# Redesigning a minibinder against GD12780

An exposed strand edge poses a chemical puzzle: its backbone needs hydrogen-bond partners, while the side chains along it range from oily to acidic. This site on GD12780, a protein from the melanogaster subgroup of fruit flies, presents that mixture to a 91-residue minibinder.

Target sequence: MSSQDRAHPGKCFDKLTRKALLPDKEYKPKGICAAMTCSLEAREISIETCPYVEAPGCEELPSDPNWRFPKCCPQFKCVDFKTGKDFIVSL

Starting binder: GRRLRAEPPEFRELRSPDGRPLIEFPFGVVDLGVPGARVRRVRDSIEITLPAEDLDEALRIARRLRRRVAAAPRPPGVAVVLRVRFRIRLN

Predicted complex (target, then binder):
């Protein structure tokens, strides 16, 4: 209800960005690593956020929230305990 | 990059006496602190779906969930992959 703007029929309105979203199109907010999708059929805005990994032997690498989703999500560098070599975890 | 190969811990959804959703792990209980959360196991991750009023609230909740999961005690070698999604209802 509050997410639908009467001035923009057939769209979803997001209060934070003040943007009317087209249905079934993914929107990436500036400076925020997330993806938003308007569905008038489901009558909702879906928001995807970055996966979070909590594991021993891994460290979070820096990322840029302005990159496209999900590339803007942090990657994790882990150590393979058998070989001692580093590798990057892709989620 | 390689995929992380940790198996997610066994868990079950509980409810507190006042109806709040909780996640019970073998190593402790995490209070999600947000009503209406749904929790499921999806392959190697724990997927949490939550309502939110807007993107700003969604991001605050996601940060809080990350802190709660990071603070929970875990046995060595246990990895947790958390995926958090939000739905903003239009009506």
């Amino acid at each position: 209800m509050s997410s639908q703007d009467r001035a923009h029929p057939g769209k979803c309105f997001d209060k934070l960005t003040r943007k009317a979203l087209l249905p079934d199109k993914e929107y990436k907010p500036k400076g925020i690593c997330a993806a938003m999708t308007c569905s008038l059929e489901a009558r909702e805005i879906s928001i995807e956020t970055c996966p979070y990994v909590e594991a021993p032997g891994c460290e979070e690498l820096p990322s840029d929230p302005n990159w496209r989703f999900p590339k803007c999500c942090p990657q994790f560098k882990c150590v393979d305990f058998k070989t001692g070599k580093d590798f990057i975890v892709s989620l | 990059g390689r995929r992380l190969r940790a198996e997610p811990p066994e868990f079950r959804e509980l409810r507190s006496p006042d109806g709040r959703p909780l996640i019970e792990f073998p190593f402790g209980v995490v209070d999600l602190g947000v009503p209406g959360a749904r929790v499921r196991r999806v392959r190697d991750s724990i997927e949490i779906t939550l309502p939110a009023e807007d993107l700003d609230e969604a991001l605050r909740i996601a940060r809080r969930l990350r802190r709660r999961v990071a603070a929970a005690p875990r046995p060595p070698g246990v990895a947790v992959v958390l995926r958090v999604r939000f739905r903003i209802r239009l009506n």

All structures and binding effects here are computed, not measured, and may be mistaken.

The binder lays its last strand along the target's edge, with its helix and first strand adding contacts. Each variant is compared with the parent sequence, the best design so far. Residues belong to the binder unless marked as the target's.

## R2->L and R66->M

R2, in the first strand, makes a salt bridge with target D80, touches target F87 and pairs backbones with target I88. On the helix, R66 lies against target Y52. Can hydrophobic residues replace both?

Result: The pair is predicted to be damaging. M66 still meets target Y52, but L2 finds no lasting partner. The lost R2 contacts may explain this, though neither replacement is isolated.

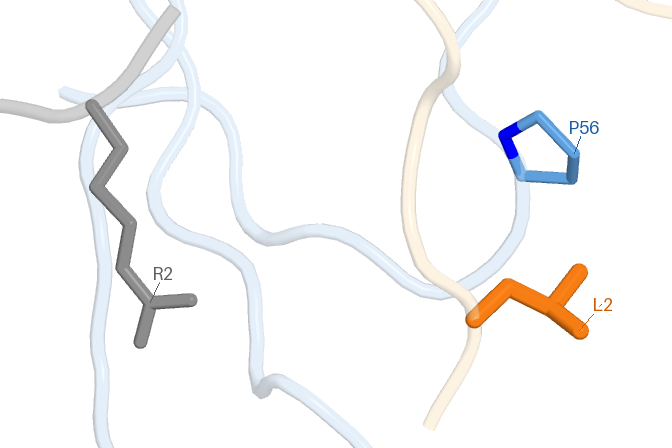
R2->L near target P56, old binder overlaid, with the old side chain gray, the new orange and target residues blue. Throughout, dashed lines are the polar contacts of just the one model drawn; the text counts only contacts that most of the models share.

## I88->W

I88, in the last strand, pairs backbones with target I45 and nestles against target I45 and I47. What does a larger hydrophobe do?

Result: It is predicted to be severely damaging. W88 keeps those contacts, but L55 loses target M36 and the F86 side chain loses target I47, suggesting that the indole crowds its neighbors.

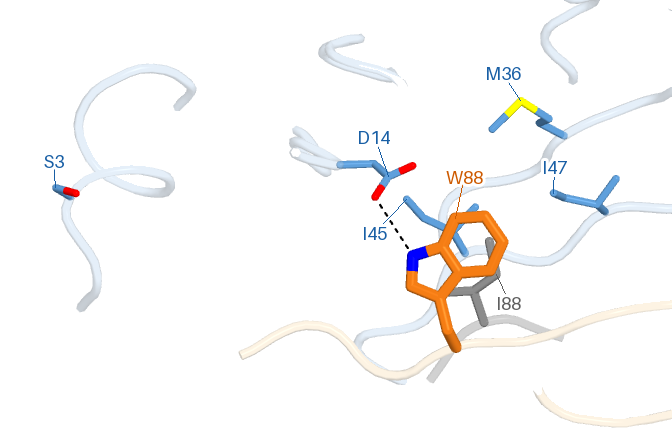
I88->W with target M36, I45 and I47.

## A79->S

A79 begins the last strand, touching target A55. Does adding a hydroxyl matter?

Result: Serine is predicted to be tolerated. It keeps that contact while V81 gains one with target V53. Without an advantage, the parent sequence stays, as it does after any tie.

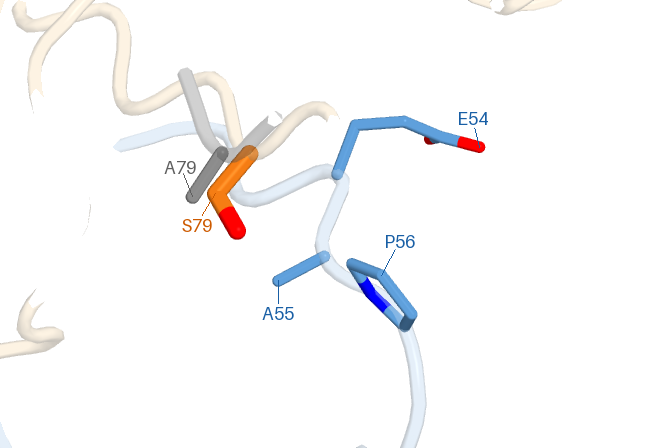
A79->S with target E54, A55 and P56.

## V84->S

V84 hydrogen-bonds to target T49 through its backbone. Can serine fill this mid-strand position?

Result: The replacement is predicted to be neutral. The bonds persist, probably because they need no particular side chain.

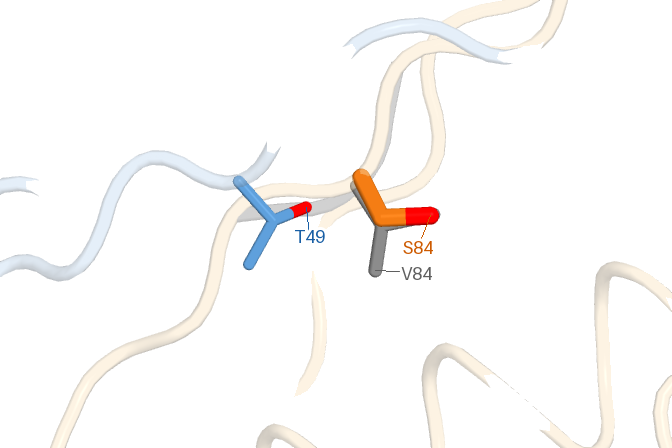
V84->S beside target T49.

## A79->F and R85->K

A79 touches target A55, and farther along the strand R85 forms a salt bridge with target E48. How do a ring and a shorter cation fare?

Result: Together they are predicted to be tolerated. F79 also reaches target P56, and K85 preserves the bridge. R89 gains a bridge to target E44 while R83 leaves target P51, so gains and losses may cancel.

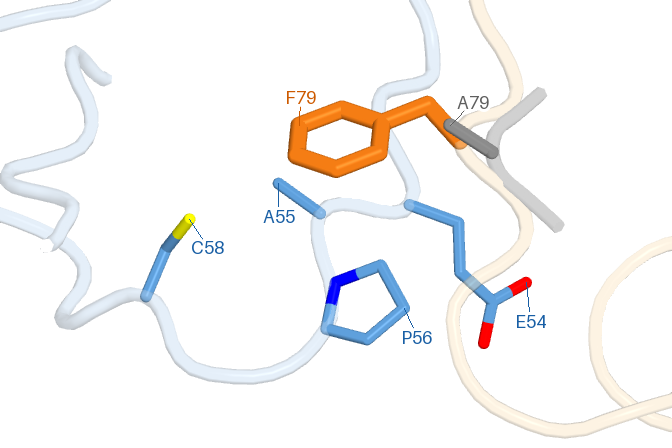
A79->F with target E54, A55, P56 and C58.

## D54->Y

D54, in the loop before the helix, only grazes target D14 and K15. What happens when this acid becomes aromatic?

Result: The change is predicted to be advantageous, and Y54 enters the parent sequence. It has no persistent target contact. A70 gains target Y52, while L55 loses target P29 and I47, and V84 loses a backbone bond. These shifts do not readily explain the gain.

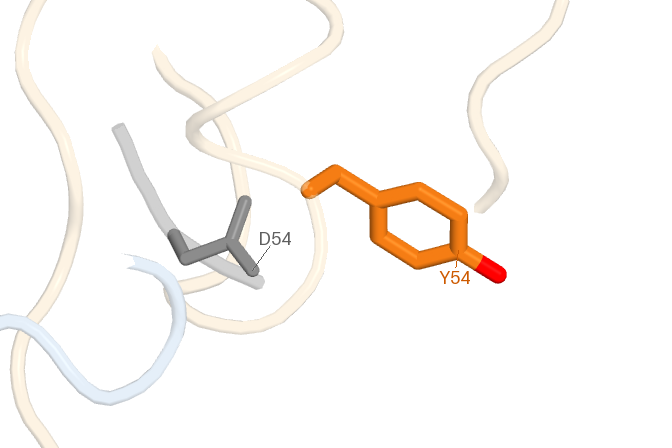
D54->Y, old binder overlaid, with no target residue near enough to draw.

## R3->S and V84->S

R3, in the first strand, brushes target S90, while the V84 backbone bonds to target T49. What do two serines do?

Result: This variant is predicted to be strongly damaging. S3 has no stable contact, and although S84 regains backbone pairing, the F86 ring loses target I47 and T49. That loss may be the cost. V84->S was neutral on the earlier parent sequence, so blame remains uncertain.

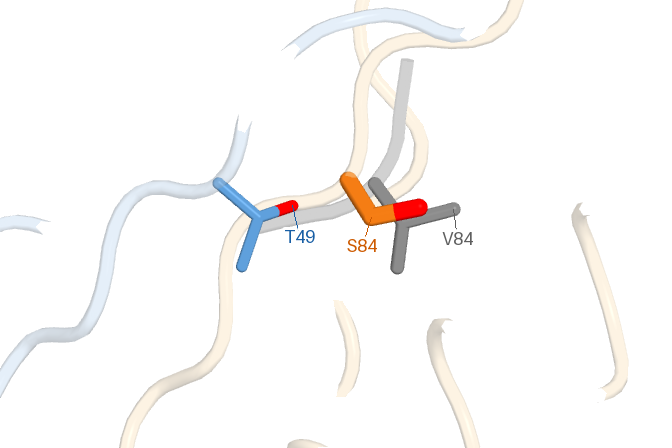
V84->S next to target T49.

## R66->L

R66 extends from the helix to target Y52. Can leucine cover that ring?

Result: Leucine is predicted to be highly damaging. It scarcely reaches the tyrosine, and F86 loses target T49. A long, flexible, positive side chain probably suits this aromatic surface better than a short branched one.

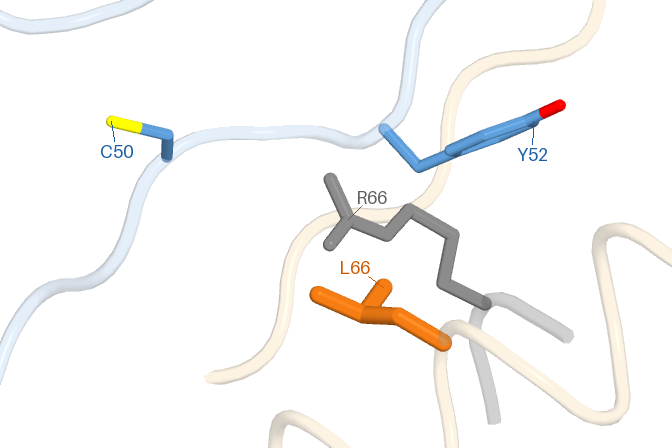
R66->L with target C50 and Y52.

## F86->N

F86 pairs backbones with target I47 and rests its ring on target I47 and T49. Will a small amide serve in this strand position?

Result: The predicted effect is severely damaging. N86 retains only the backbone bond, and I88 also loses target I47. Strand pairing apparently needs hydrophobic cover here.

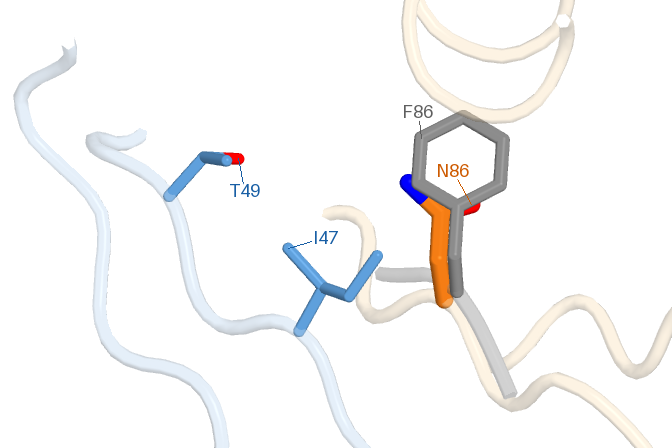
F86->N with target I47 and T49.

## R3->Q

R3 makes only glancing contact with target S90. Does its charge matter?

Result: Glutamine is predicted to be tolerated, despite holding no regular contact. Charge loss alone therefore seems unlikely to explain the double-serine outcome.

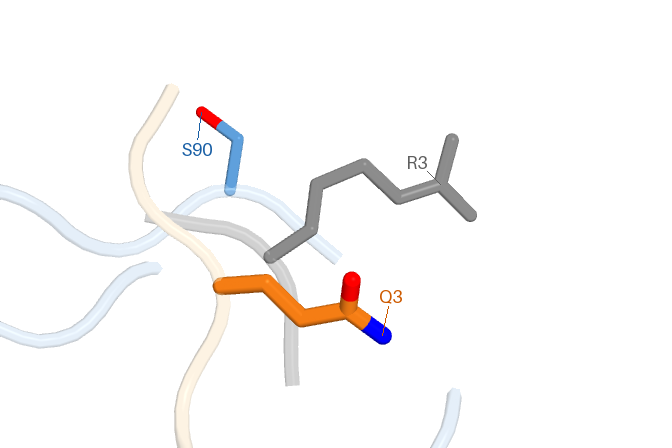
R3->Q near target S90.

## L4->E and V78->T

L4, in the first strand, leans on target V89, and loop residue V78 skims target E54 and P56. What if both turn polar?

Result: The pair is predicted to be tolerated. T78 remains marginal, E4 loses target V89 and R2 loses target F87, suggesting that this packing contributes little.

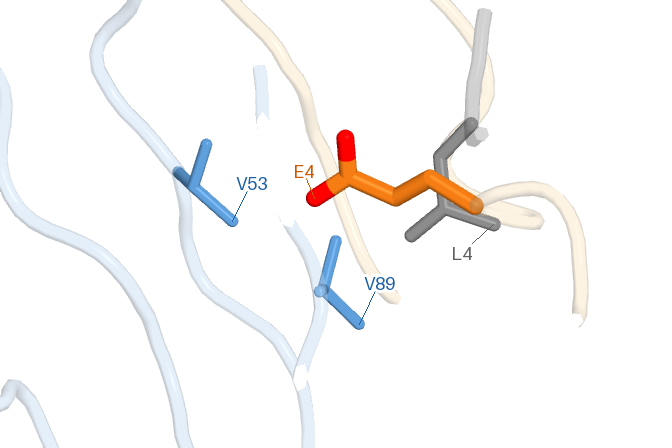
L4->E with target V53 and V89.

## A79->S and N91->D

A79 now grazes target E54, and terminal N91 grazes target S2. Do a hydroxyl and an acid make a difference?

Result: The prediction is neutral. Both new residues touch the target only lightly, which probably limits their influence.

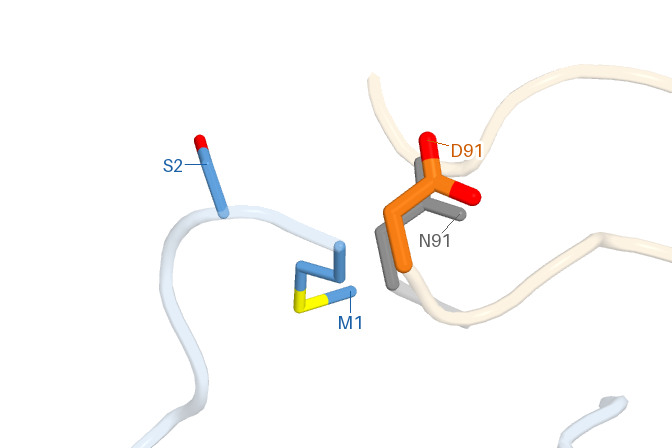
N91->D with target M1 and S2.

## A70->S

A70 sits on the helix against target Y52. How does serine fit?

Result: It is predicted to be tolerated. S70 keeps the contact, presumably because it is similarly small, and L4 picks up target A55.

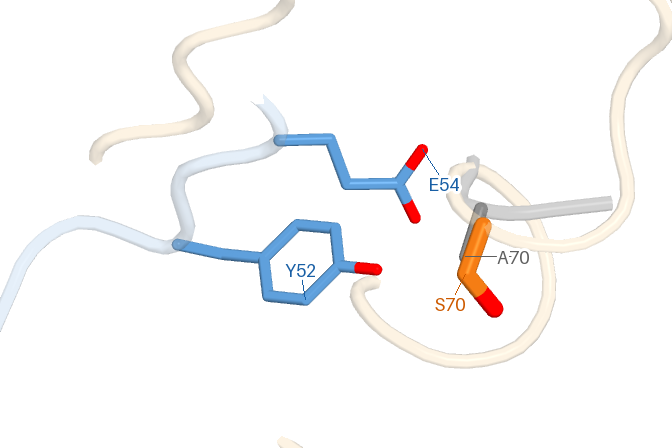
A70->S with target Y52 and E54.

## L4->Y

L4 contacts target V89. What does an aromatic ring change?

Result: Tyrosine is predicted to be neutral and meets the same valine. With glutamate also accepted, this position looks permissive.

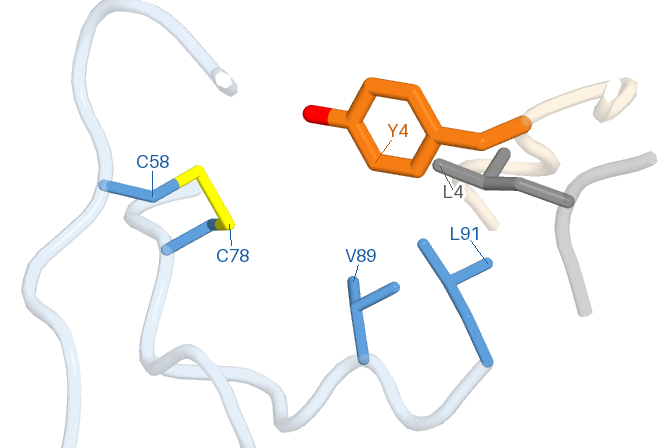
L4->Y with target C58, C78, V89 and L91.

## G77->E

Loop residue G77 lies just within reach of target P56. What follows from adding an acidic side chain?

Result: The variant is predicted to be tolerated. L4 gains target A55, while E77 stays peripheral, its charge probably in water.

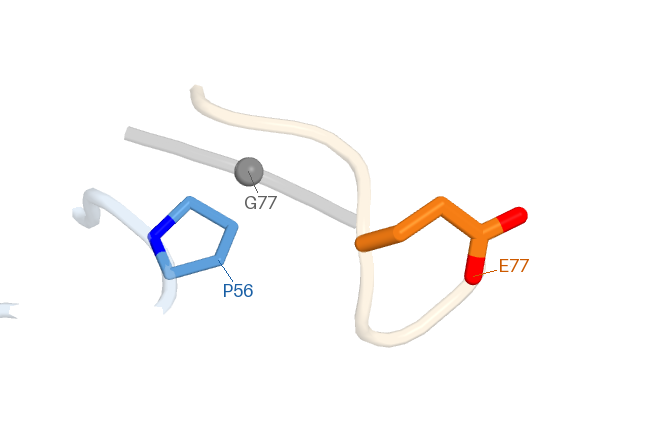
G77->E near target P56.

## R85->K and L90->Q

R85 bridges to target E48. L90, in the tail, lies against target C12, R43, E44 and I45, pairing backbones with that arginine. How do lysine and glutamine compare?

Result: Together they are predicted to be neutral. K85 touches target E48 without the bridge, while Q90 keeps leucine's contacts and bonds to the backbone of target F13. The effects may offset each other.

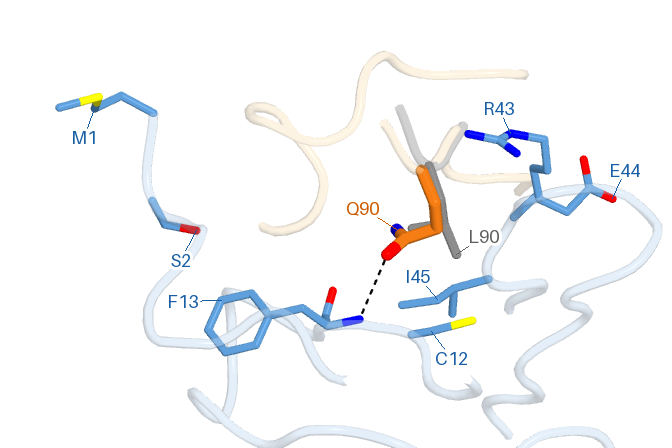
L90->Q with target C12, F13, R43, E44 and I45.

## L55->H and R66->K

On the helix, L55 touches target L16 and M36, and R66 touches target Y52. What do histidine and lysine bring?

Result: The combination is predicted to be advantageous, and both join the parent sequence. H55 hydrogen-bonds to target D14 and the backbone of target K15. K66 keeps target Y52 and bonds to the backbone of target C50. The backbones of A52 and V84 gain bonds to target K15 and T49, respectively. This polar network plausibly explains the gain, though neither replacement can claim it alone.

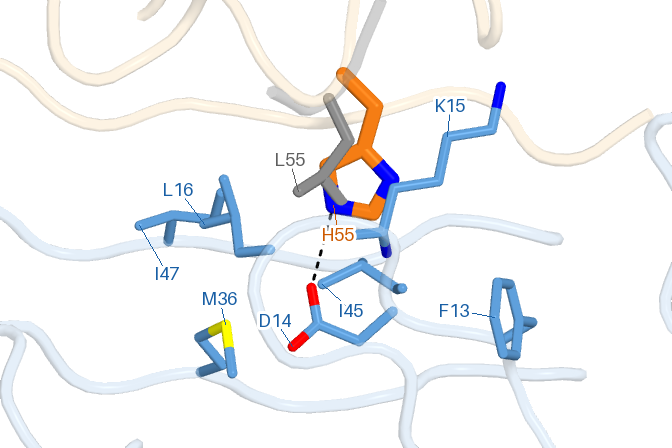
L55->H with target D14, K15, L16 and M36.

## A62->D and V81->L

Helix residue A62 grazes target T49, while strand residue V81 touches target Y52 and pairs with its backbone. What happens with aspartate and leucine?

Result: These replacements are predicted to be tolerated. D62 hydrogen-bonds to target T49, L81 moves to target P51, and backbone pairing with target E54 passes from A79 to V80. The strand seems to slip, trading one set of contacts for another.

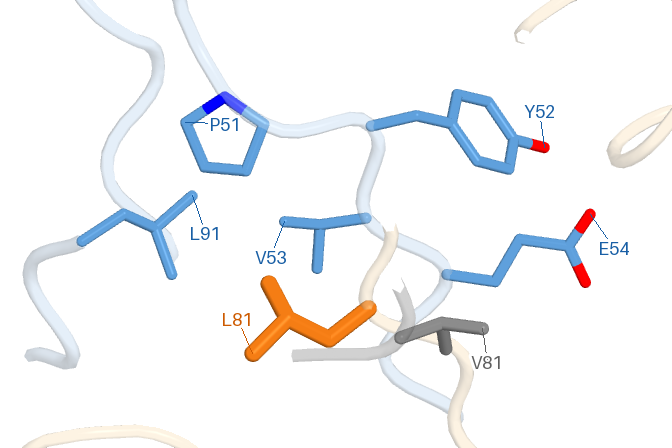
V81->L with target P51, Y52, V53 and E54.

## V80->I and R85->K

In the last strand, V80 rests against target P51 and R85 bridges to target E48. Do two conservative replacements matter?

Result: They are predicted to be damaging. K85 keeps the bridge, but I80 takes over pairing with target E54 from A79, V81 loses its bond to target Y52, and V78 leaves target A55. Since K85 appears in tolerated variants, isoleucine is the likelier cause, although a similar slip was harmless in the previous variant.

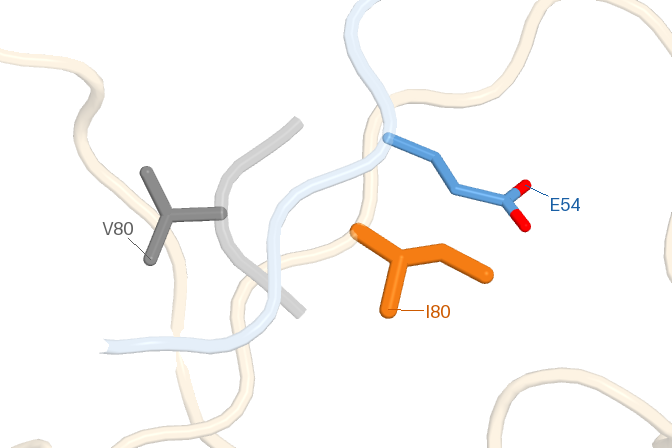
V80->I near target E54, old binder overlaid.

## What this target wants

The best design carries D54->Y, L55->H and R66->K. It is predicted to be far better than the start, with a confidently modelled interface.

Final binder: GRRLRAEPPEFRELRSPDGRPLIEFPFGVVDLGVPGARVRRVRDSIEITLPAEYHDEALRIARRLKRRVAAAPRPPGVAVVLRVRFRIRLN

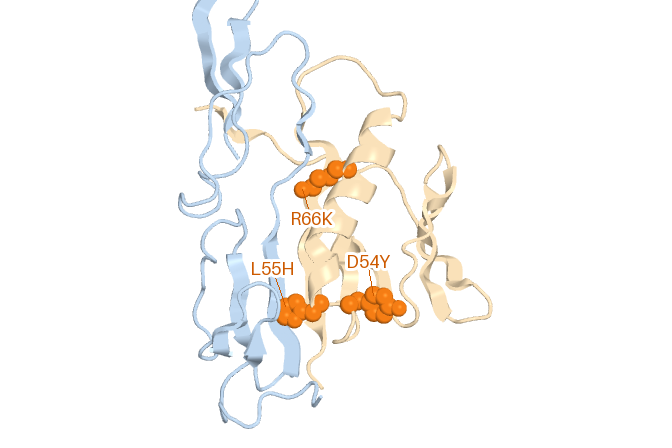
The final complex, target pale blue and binder pale orange, with changed side chains as orange spheres.

The predictions favor a binder strand paired along target R43 to E54, with an aromatic F86 and a moderately sized, hydrophobic I88 covering target I47. Positive side chains at 85 and 87 complement target E48 and E44, and R2 complements target D80, though their individual worth is untested. Around the helix, the favored choices are tyrosine at 54 and a hydrogen-bonding histidine at 55 together with lysine at 66, beside target Y52.

Positions 4, 77, 78, 79 and 91 appear forgiving. The predictions argue against tryptophan at 88, a small polar residue at 86 and leucine at 66, and against the combinations L2 with M66, S3 with S84, and I80 with K85.